# Side-chain recognition between a minibinder and a sulfur carrier protein

The target is the bacterial thiamin biosynthesis sulfur carrier protein.

Target sequence: MLTLTVNGKTRTYHNLASLSDLLQQLQFDPERVAIEYNGTIVTRDRFATTALHTGDRVEIVQFVGGG

Starting binder: SKSTYSSKDVKKLLKKLQKKGIKIFVELKGKILKPKLIDKKGSLTPKQRKKVKKLANLEIVILKGKPSKDEIRDKARVLAKKFIQNAAKIILGV

Computed backbone of the complex, before any changes:
């Protein structure tokens, strides 16, 4: 159980550990997003290995085209 | 190449691009955020210019509903950071 701030909204999330898990739960296409994780841009090749912790701040921006 | 970029890393890349006469900004037109690049000194090769144009057209954001000023600023900031990082890969070879 993690408490995250995603796109400016703080919510509790269950059964997720990584940015990939978060994108999947929120139904974002990982090939069409930009992610800022605690102030740092994280590229797609790192989504599966970027662990989430309570208090993390994530900004997700989805593009209309490929990514 | 680097897989994560802090705000400090992005500022350094932007300074290098600016020294080559390159200006980058995010334009808001209606509900569309689109990255823009101006090559003031003609520093880009035709191949680099084509890649940058394709990149800018792929990294367009459409804002939904009535976004707040904070929401627009945050999305524009993320878009700008992402575009600078990718443009630097094309132009600077980083």
């Amino acid at each position: 159980m993690l408490t995250l701030t995603v796109n400016g909204k703080t919510r509790t999330y269950h059964n997720l550990a990584s940015l990939s898990d978060l994108l999947q739960q929120l139904q974002f296409d990982p090939e069409r997003v930009a992610i800022e994780y605690n102030g740092t841009i994280v590229t797609r090749d790192r989504f599966a290995t970027t662990a989430l912790h309570t208090g993390d701040r994530v900004e997700i921006v989805q593009f209309v085209g490929g990514g | 190449s680097k897989s994560t970029y802090s705000s400090k890393d992005v500022k350094k890349l932007l300074k290098k691009l600016q020294k080559k006469g390159i200006k980058i900004f995010v334009e808001l037109k209606g509900k569309i955020l689109k990255p823009k690049l101006i090559d003031k000194k003609g520093s880009l090769t035709p191949k680099q210019r084509k890649k940058v144009k394709k990149l800018a057209n792929l990294e367009i954001v459409i804002l939904k509903g009535k976004p707040s000023k904070d929401e627009i600023r945050d999305k524009a900031r993320v878009l700008a950071k992402k575009f600078i990082q990718n443009a630097a890969k094309i132009i600077l070879g980083v």

All structures and binding outcomes here are computed predictions, not measurements.

## 1. Position 60

Methionine in place of the binder's Ile60 weakens predicted binding. This loop isoleucine makes a backbone-to-backbone hydrogen bond with target Val64, whereas the variant cannot be placed reliably. Methionine has the same backbone groups, so that contact does not explain the loss. The starting design remains the incumbent, the best so far.

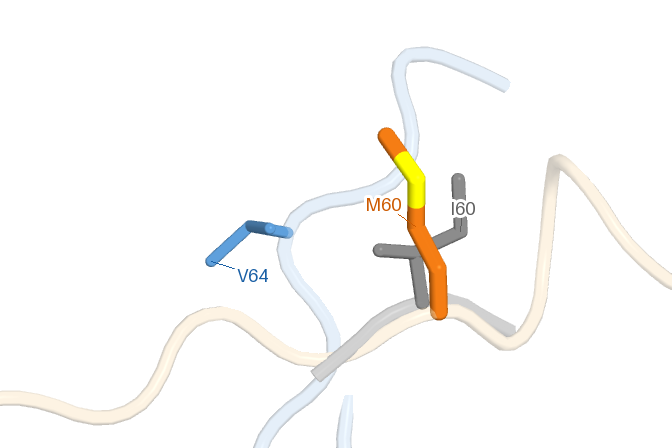
Methionine (orange) in place of binder Ile60 (gray), with target Val64 (blue). Each close-up shows one of several predicted models, with close polar atoms joined by dashes; the discussion ignores those that don't recur across predictions.

## 2. Position 81

With methionine in place of Lys81, in the binder's third helix, the modelled complex is less tight than the incumbent's. Lysine forms a salt bridge with target Glu36, hydrogen-bonds to the target's Gly39 backbone and lies against its Ile41. Methionine cannot reproduce those polar contacts and may offer too little in exchange. The variant has no dependable binding geometry and is dropped.

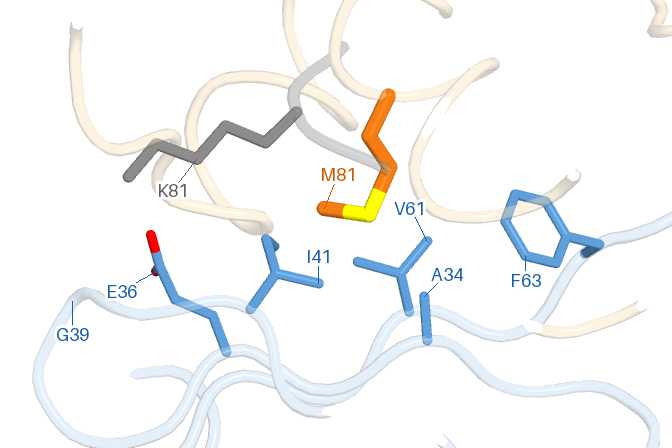
Methionine in place of binder Lys81, with target residues including Glu36, Gly39 and Ile41.

## 3. Position 74

With arginine in place of the binder's Asp74, predicted affinity rises far above the incumbent's. The aspartate, on the third helix, sits near the like-charged target Glu59. Arginine rests against that glutamate, forms a salt bridge with it and hydrogen-bonds to the backbone of target Asn7. Turning repulsion into attraction probably explains the gain, and this variant becomes the incumbent.

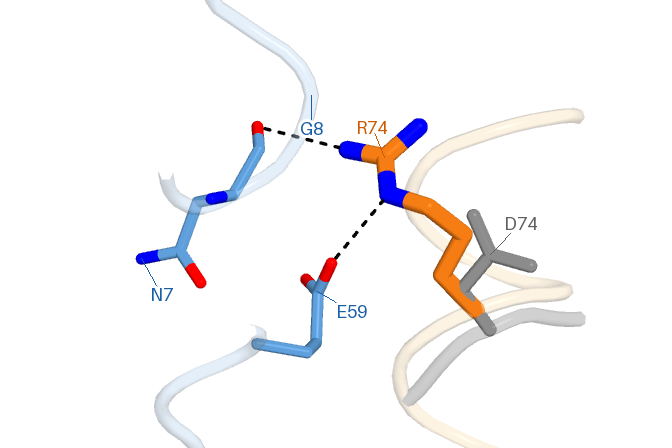
Arginine in place of binder Asp74, with target Asn7, Gly8 and Glu59.

## 4. Position 81

Introducing tyrosine in place of the binder's Lys81 is expected to leave binding about the same. Packing against target Ile41 survives, but the links to target Glu36 and Gly39 disappear, including a hydrogen bond from binder Ser7 to the Gly39 backbone. The broad ring may compensate where methionine does not, although the two mutations have different backgrounds. Lysine stays.

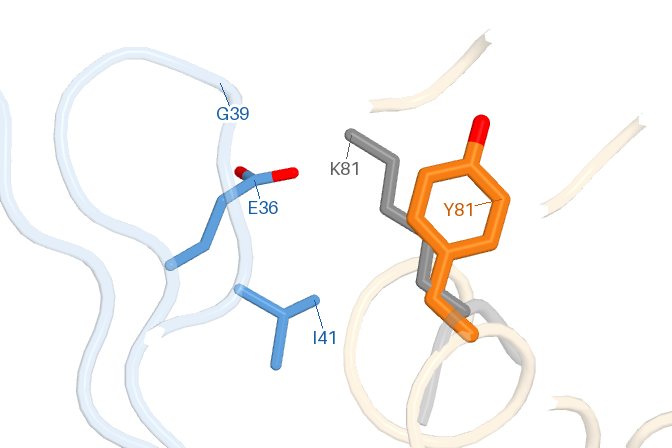
Tyrosine in place of binder Lys81, with target Glu36, Gly39 and Ile41.

## 5. Position 79

Relative to the incumbent, phenylalanine in place of Leu79 makes a poorer predicted binder. Leucine, on the binder's third helix, nestles against target Phe63, while phenylalanine keeps no consistent target contact. The larger, rigid ring probably fits badly, and leucine is retained.

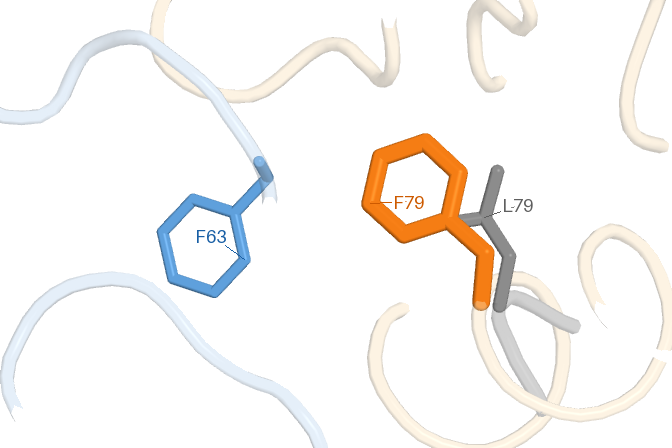
Phenylalanine in place of binder Leu79, with target Phe63.

## 6. Position 74

Asparagine in place of Arg74 greatly loosens the binder's predicted hold. It still touches target Glu59, but loses the salt bridge and the bond to target Asn7. Binder Ser7 also releases target Gly39. A short, neutral amide seems a poor substitute for a long cation, and arginine stays.

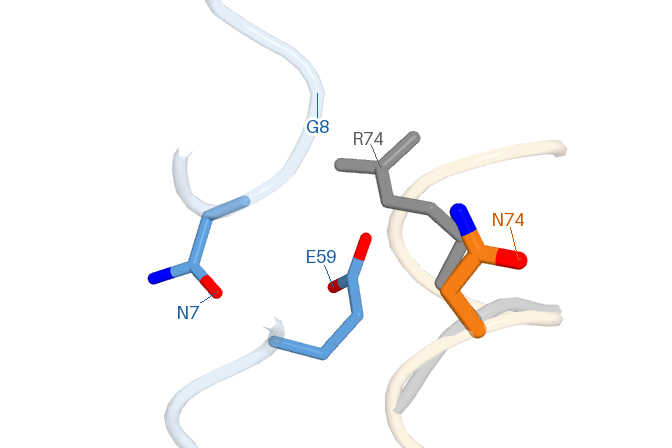
Asparagine in place of binder Arg74, with target Asn7, Gly8 and Glu59.

## 7. Position 74

With leucine in place of the binder's Arg74, the computed complex is much less tight than the incumbent's. No reliable arrangement emerges, plausibly because a hydrocarbon side chain can neither pair with target Glu59 nor hydrogen-bond to target Asn7. The incumbent stands.

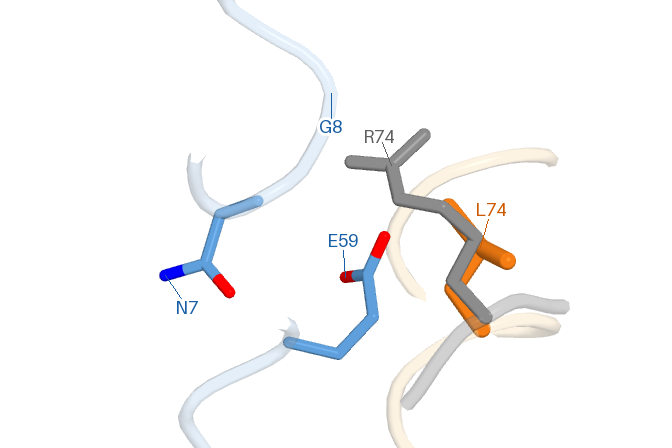
Leucine in place of binder Arg74, with target Asn7, Gly8 and Glu59.

## 8. Positions 6 and 74

With leucine in place of Ser6 and tyrosine in place of Arg74, the binder's predicted affinity sinks far below the incumbent's. The variant's placement is uncertain. The loop serine only grazes target Gly39 and Thr40, so losing arginine's contacts is the likelier cause, but the two effects are not separated here. Neither mutation is kept.

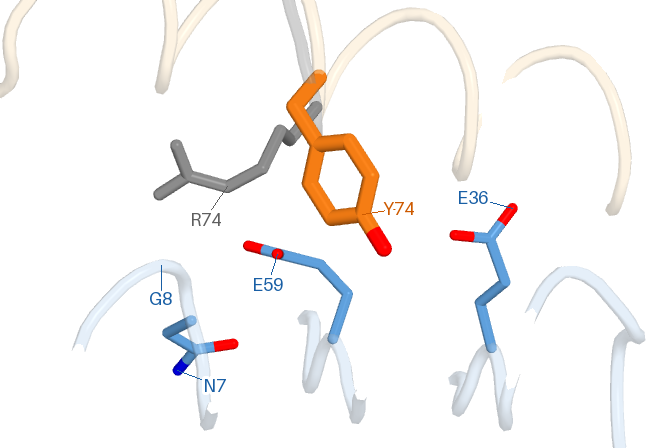
Tyrosine in place of binder Arg74, overlaid on the incumbent's pose, with target Asn7, Gly8, Glu36 and Glu59.

## 9. Position 75

Introducing glutamate in place of the binder's Lys75 is expected to lower binding sharply. In the incumbent, this third-helix lysine meets three target residues: Glu59 through a salt bridge, Ile60 through a hydrogen bond to its backbone, and Val61 through packing. The variant finds no convincing fit, probably because acid now faces acid, and is set aside.

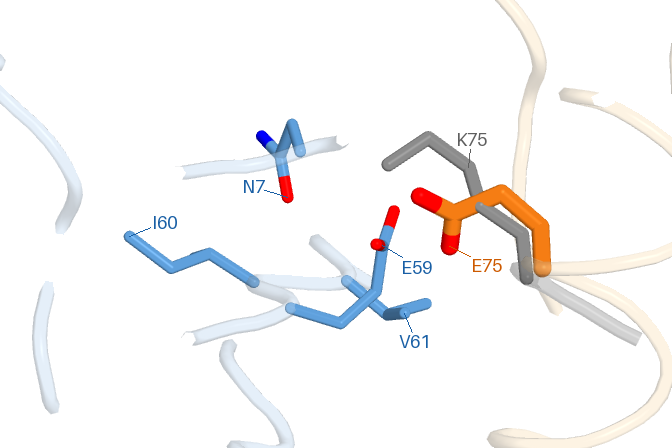
Glutamate in place of binder Lys75, overlaid on the incumbent's pose, with target Asn7, Glu59, Ile60 and Val61.

## 10. Position 79

Glutamate in place of the binder's Leu79 makes a far poorer predicted partner than the incumbent. Leucine's contact with target Phe63 gives way to an ill-defined complex. Burying a carboxylate against that nonpolar ring is probably costly, and leucine stays.

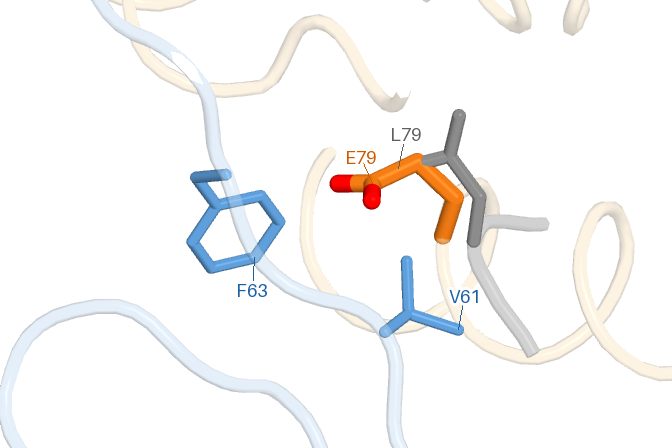
Glutamate in place of binder Leu79, with target Val61 and Phe63.

## 11. Positions 60 and 74

Glutamate in place of Ile60, together with lysine in place of Arg74, greatly weakens the binder's modelled grip. The original residues engage target Val64, Asn7 and Glu59, while the variant has no trustworthy placement. Keeping a positive charge at position 74 is not enough in this pairing, though either mutation could be responsible. Both are discarded.

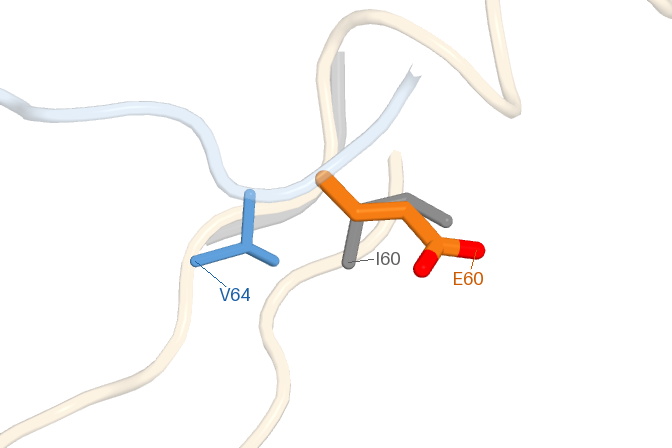
Glutamate in place of binder Ile60, with target Val64.

## 12. Positions 58 and 82

With tyrosine in place of Leu58 and threonine in place of Lys82, the binder forms a much tighter predicted complex than the incumbent does. Leucine, on the second helix, only brushes target Phe63 and Gly66. Tyrosine lies against Phe63 and hydrogen-bonds to the backbone of target Glu31.

On the third helix, threonine keeps lysine's contact with target Ala34 but not with target Phe63. Binder Lys75 gains a hydrogen bond to target Asn7 and leaves target Val61. A ring with a polar tip plausibly suits position 58, but neither mutation is tested alone. Both pass into the new incumbent.

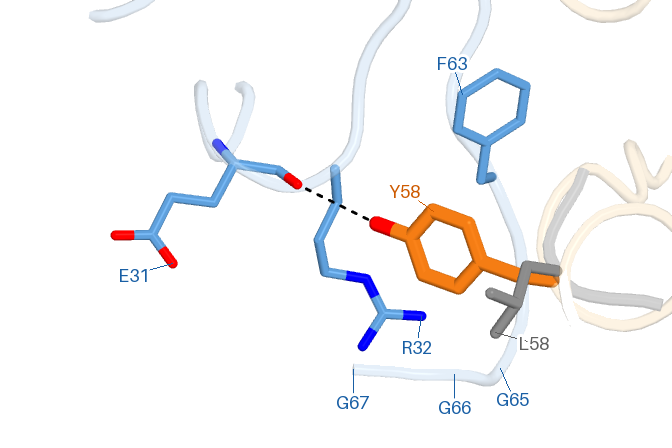
Tyrosine in place of binder Leu58, with target residues including Glu31, Arg32 and Phe63.

## 13. Position 74

With glutamate in place of the binder's Arg74, computed affinity falls far below the incumbent's. Arginine's bonds to target Asn7 and Glu59 give way to an uncertain geometry. The mutation probably restores the repulsion suspected with aspartate, and it is not kept.

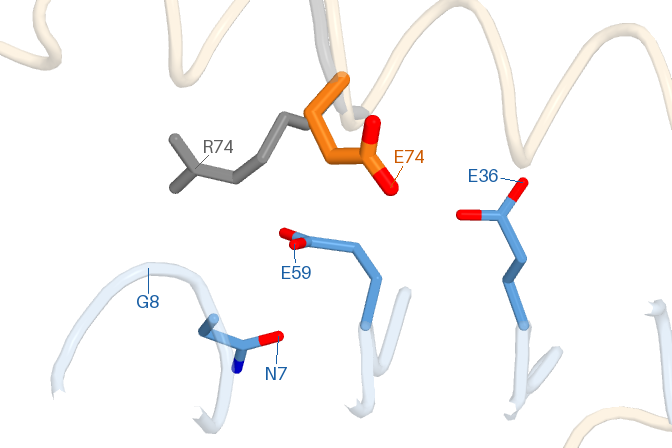
Glutamate in place of binder Arg74, overlaid on the incumbent's pose, with target Asn7, Gly8, Glu36 and Glu59.

## 14. Position 74

Introducing tyrosine in place of the binder's Arg74, this time alone, is predicted to lower binding greatly. Tyrosine touches target Asn7 and Glu59 and hydrogen-bonds to the former, but makes no salt bridge. Binder Lys75 regains target Val61 while losing its polar links to target Asn7, Glu59 and Ile60. Packing apparently cannot replace this charged network, and the incumbent stands.

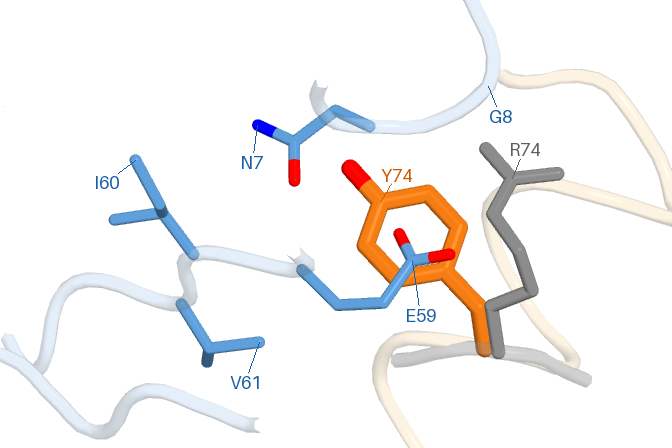
Tyrosine in place of binder Arg74, with target residues including Asn7, Glu59, Ile60 and Val61.

## 15. Position 62

Leucine in place of the binder's Ile62 gives a design predicted to bind about as well as the incumbent. Either isomer reaches target Val64 from this loop, and binder Lys75 picks up contact with target Val61. The site seems to tolerate either branching pattern. Isoleucine is retained.

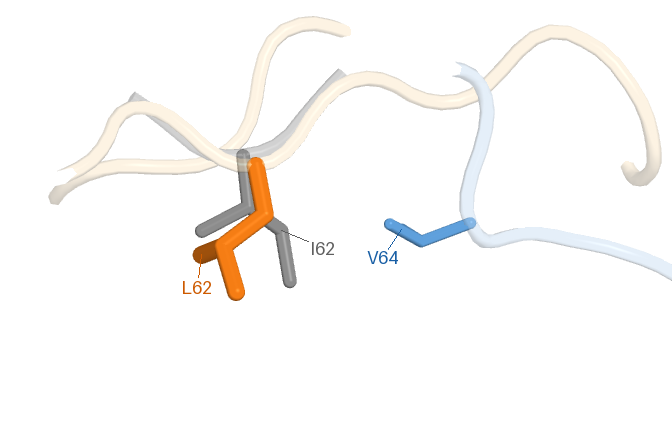
Leucine in place of binder Ile62, with target Val64.

## 16. Positions 58 and 77

Alanine in place of Tyr58, with valine in place of Arg77, sharply reduces the binder's predicted affinity. Alanine loses the bond to target Glu31 and scarcely reaches target Phe63. Valine, on the third helix, gives up a salt bridge with target Glu36. Binder Lys75 and Lys81 also lose hydrogen bonds to target Asn7 and Gly39, respectively. Either mutation may contribute, and neither is kept.

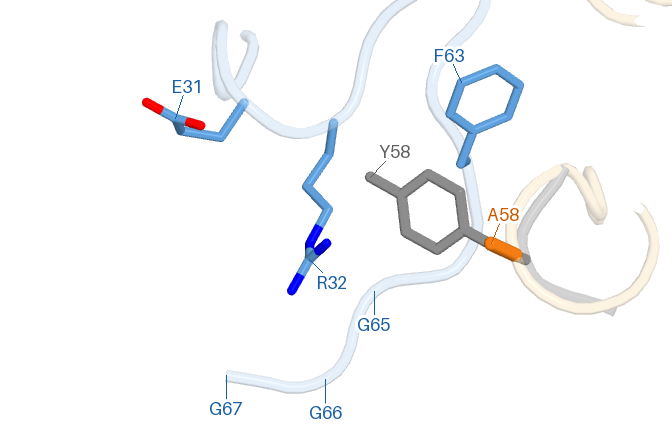
Alanine in place of binder Tyr58, with target residues including Glu31, Arg32 and Phe63.

## 17. Position 85

With isoleucine in place of the binder's Gln85, the modelled complex is tighter than the incumbent's. Glutamine, on the third helix, only skims target Ile41 and Thr43, whereas isoleucine settles against Ile41. Added nonpolar contact is the likely benefit, and the mutation is carried forward.

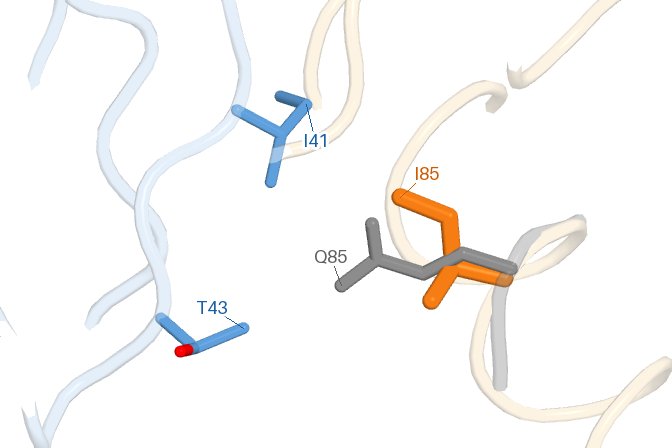
Isoleucine in place of binder Gln85, with target Ile41 and Thr43.

## What the target asks of a binder

The best design overall is variant 17, predicted to bind far better than the start. It carries tyrosine in place of Leu58, arginine in place of Asp74, threonine in place of Lys82 and isoleucine in place of Gln85.

Final binder: SKSTYSSKDVKKLLKKLQKKGIKIFVELKGKILKPKLIDKKGSLTPKQRKKVKKLANYEIVILKGKPSKDEIRRKARVLAKTFIINAAKIILGV

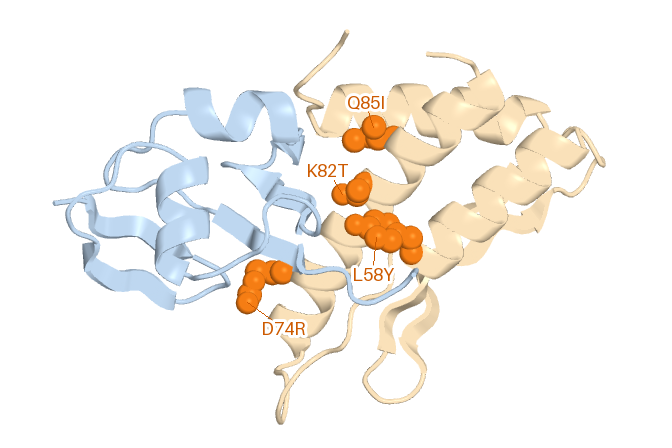
The whole final complex, with the target pale blue, the binder pale orange and side chains that differ from the start as orange spheres.

The predictions most clearly favor positive charge on the binder's third helix, with Arg74 and Lys75 facing target Glu59. Binder Arg77 and Lys81 pair with target Glu36, although tyrosine is tolerated at position 81.

They also favor well-fitted nonpolar contacts: binder Leu79 against target Phe63, binder Ile85 against target Ile41, and isoleucine or leucine at binder position 62 against target Val64. Binder Tyr58 and Thr82 are favored as a pair. Packing by binder Val61 and Val78 and backbone hydrogen bonds from binder Ser3, Tyr5 and Asn57 also support the modelled interface, but no variant tests these positions.

The binder changes that the predictions disfavor are acidic or neutral replacements at 74, glutamate at 75, glutamate or phenylalanine at 79, methionine at 60 or 81, and removing Tyr58 and Arg77 together.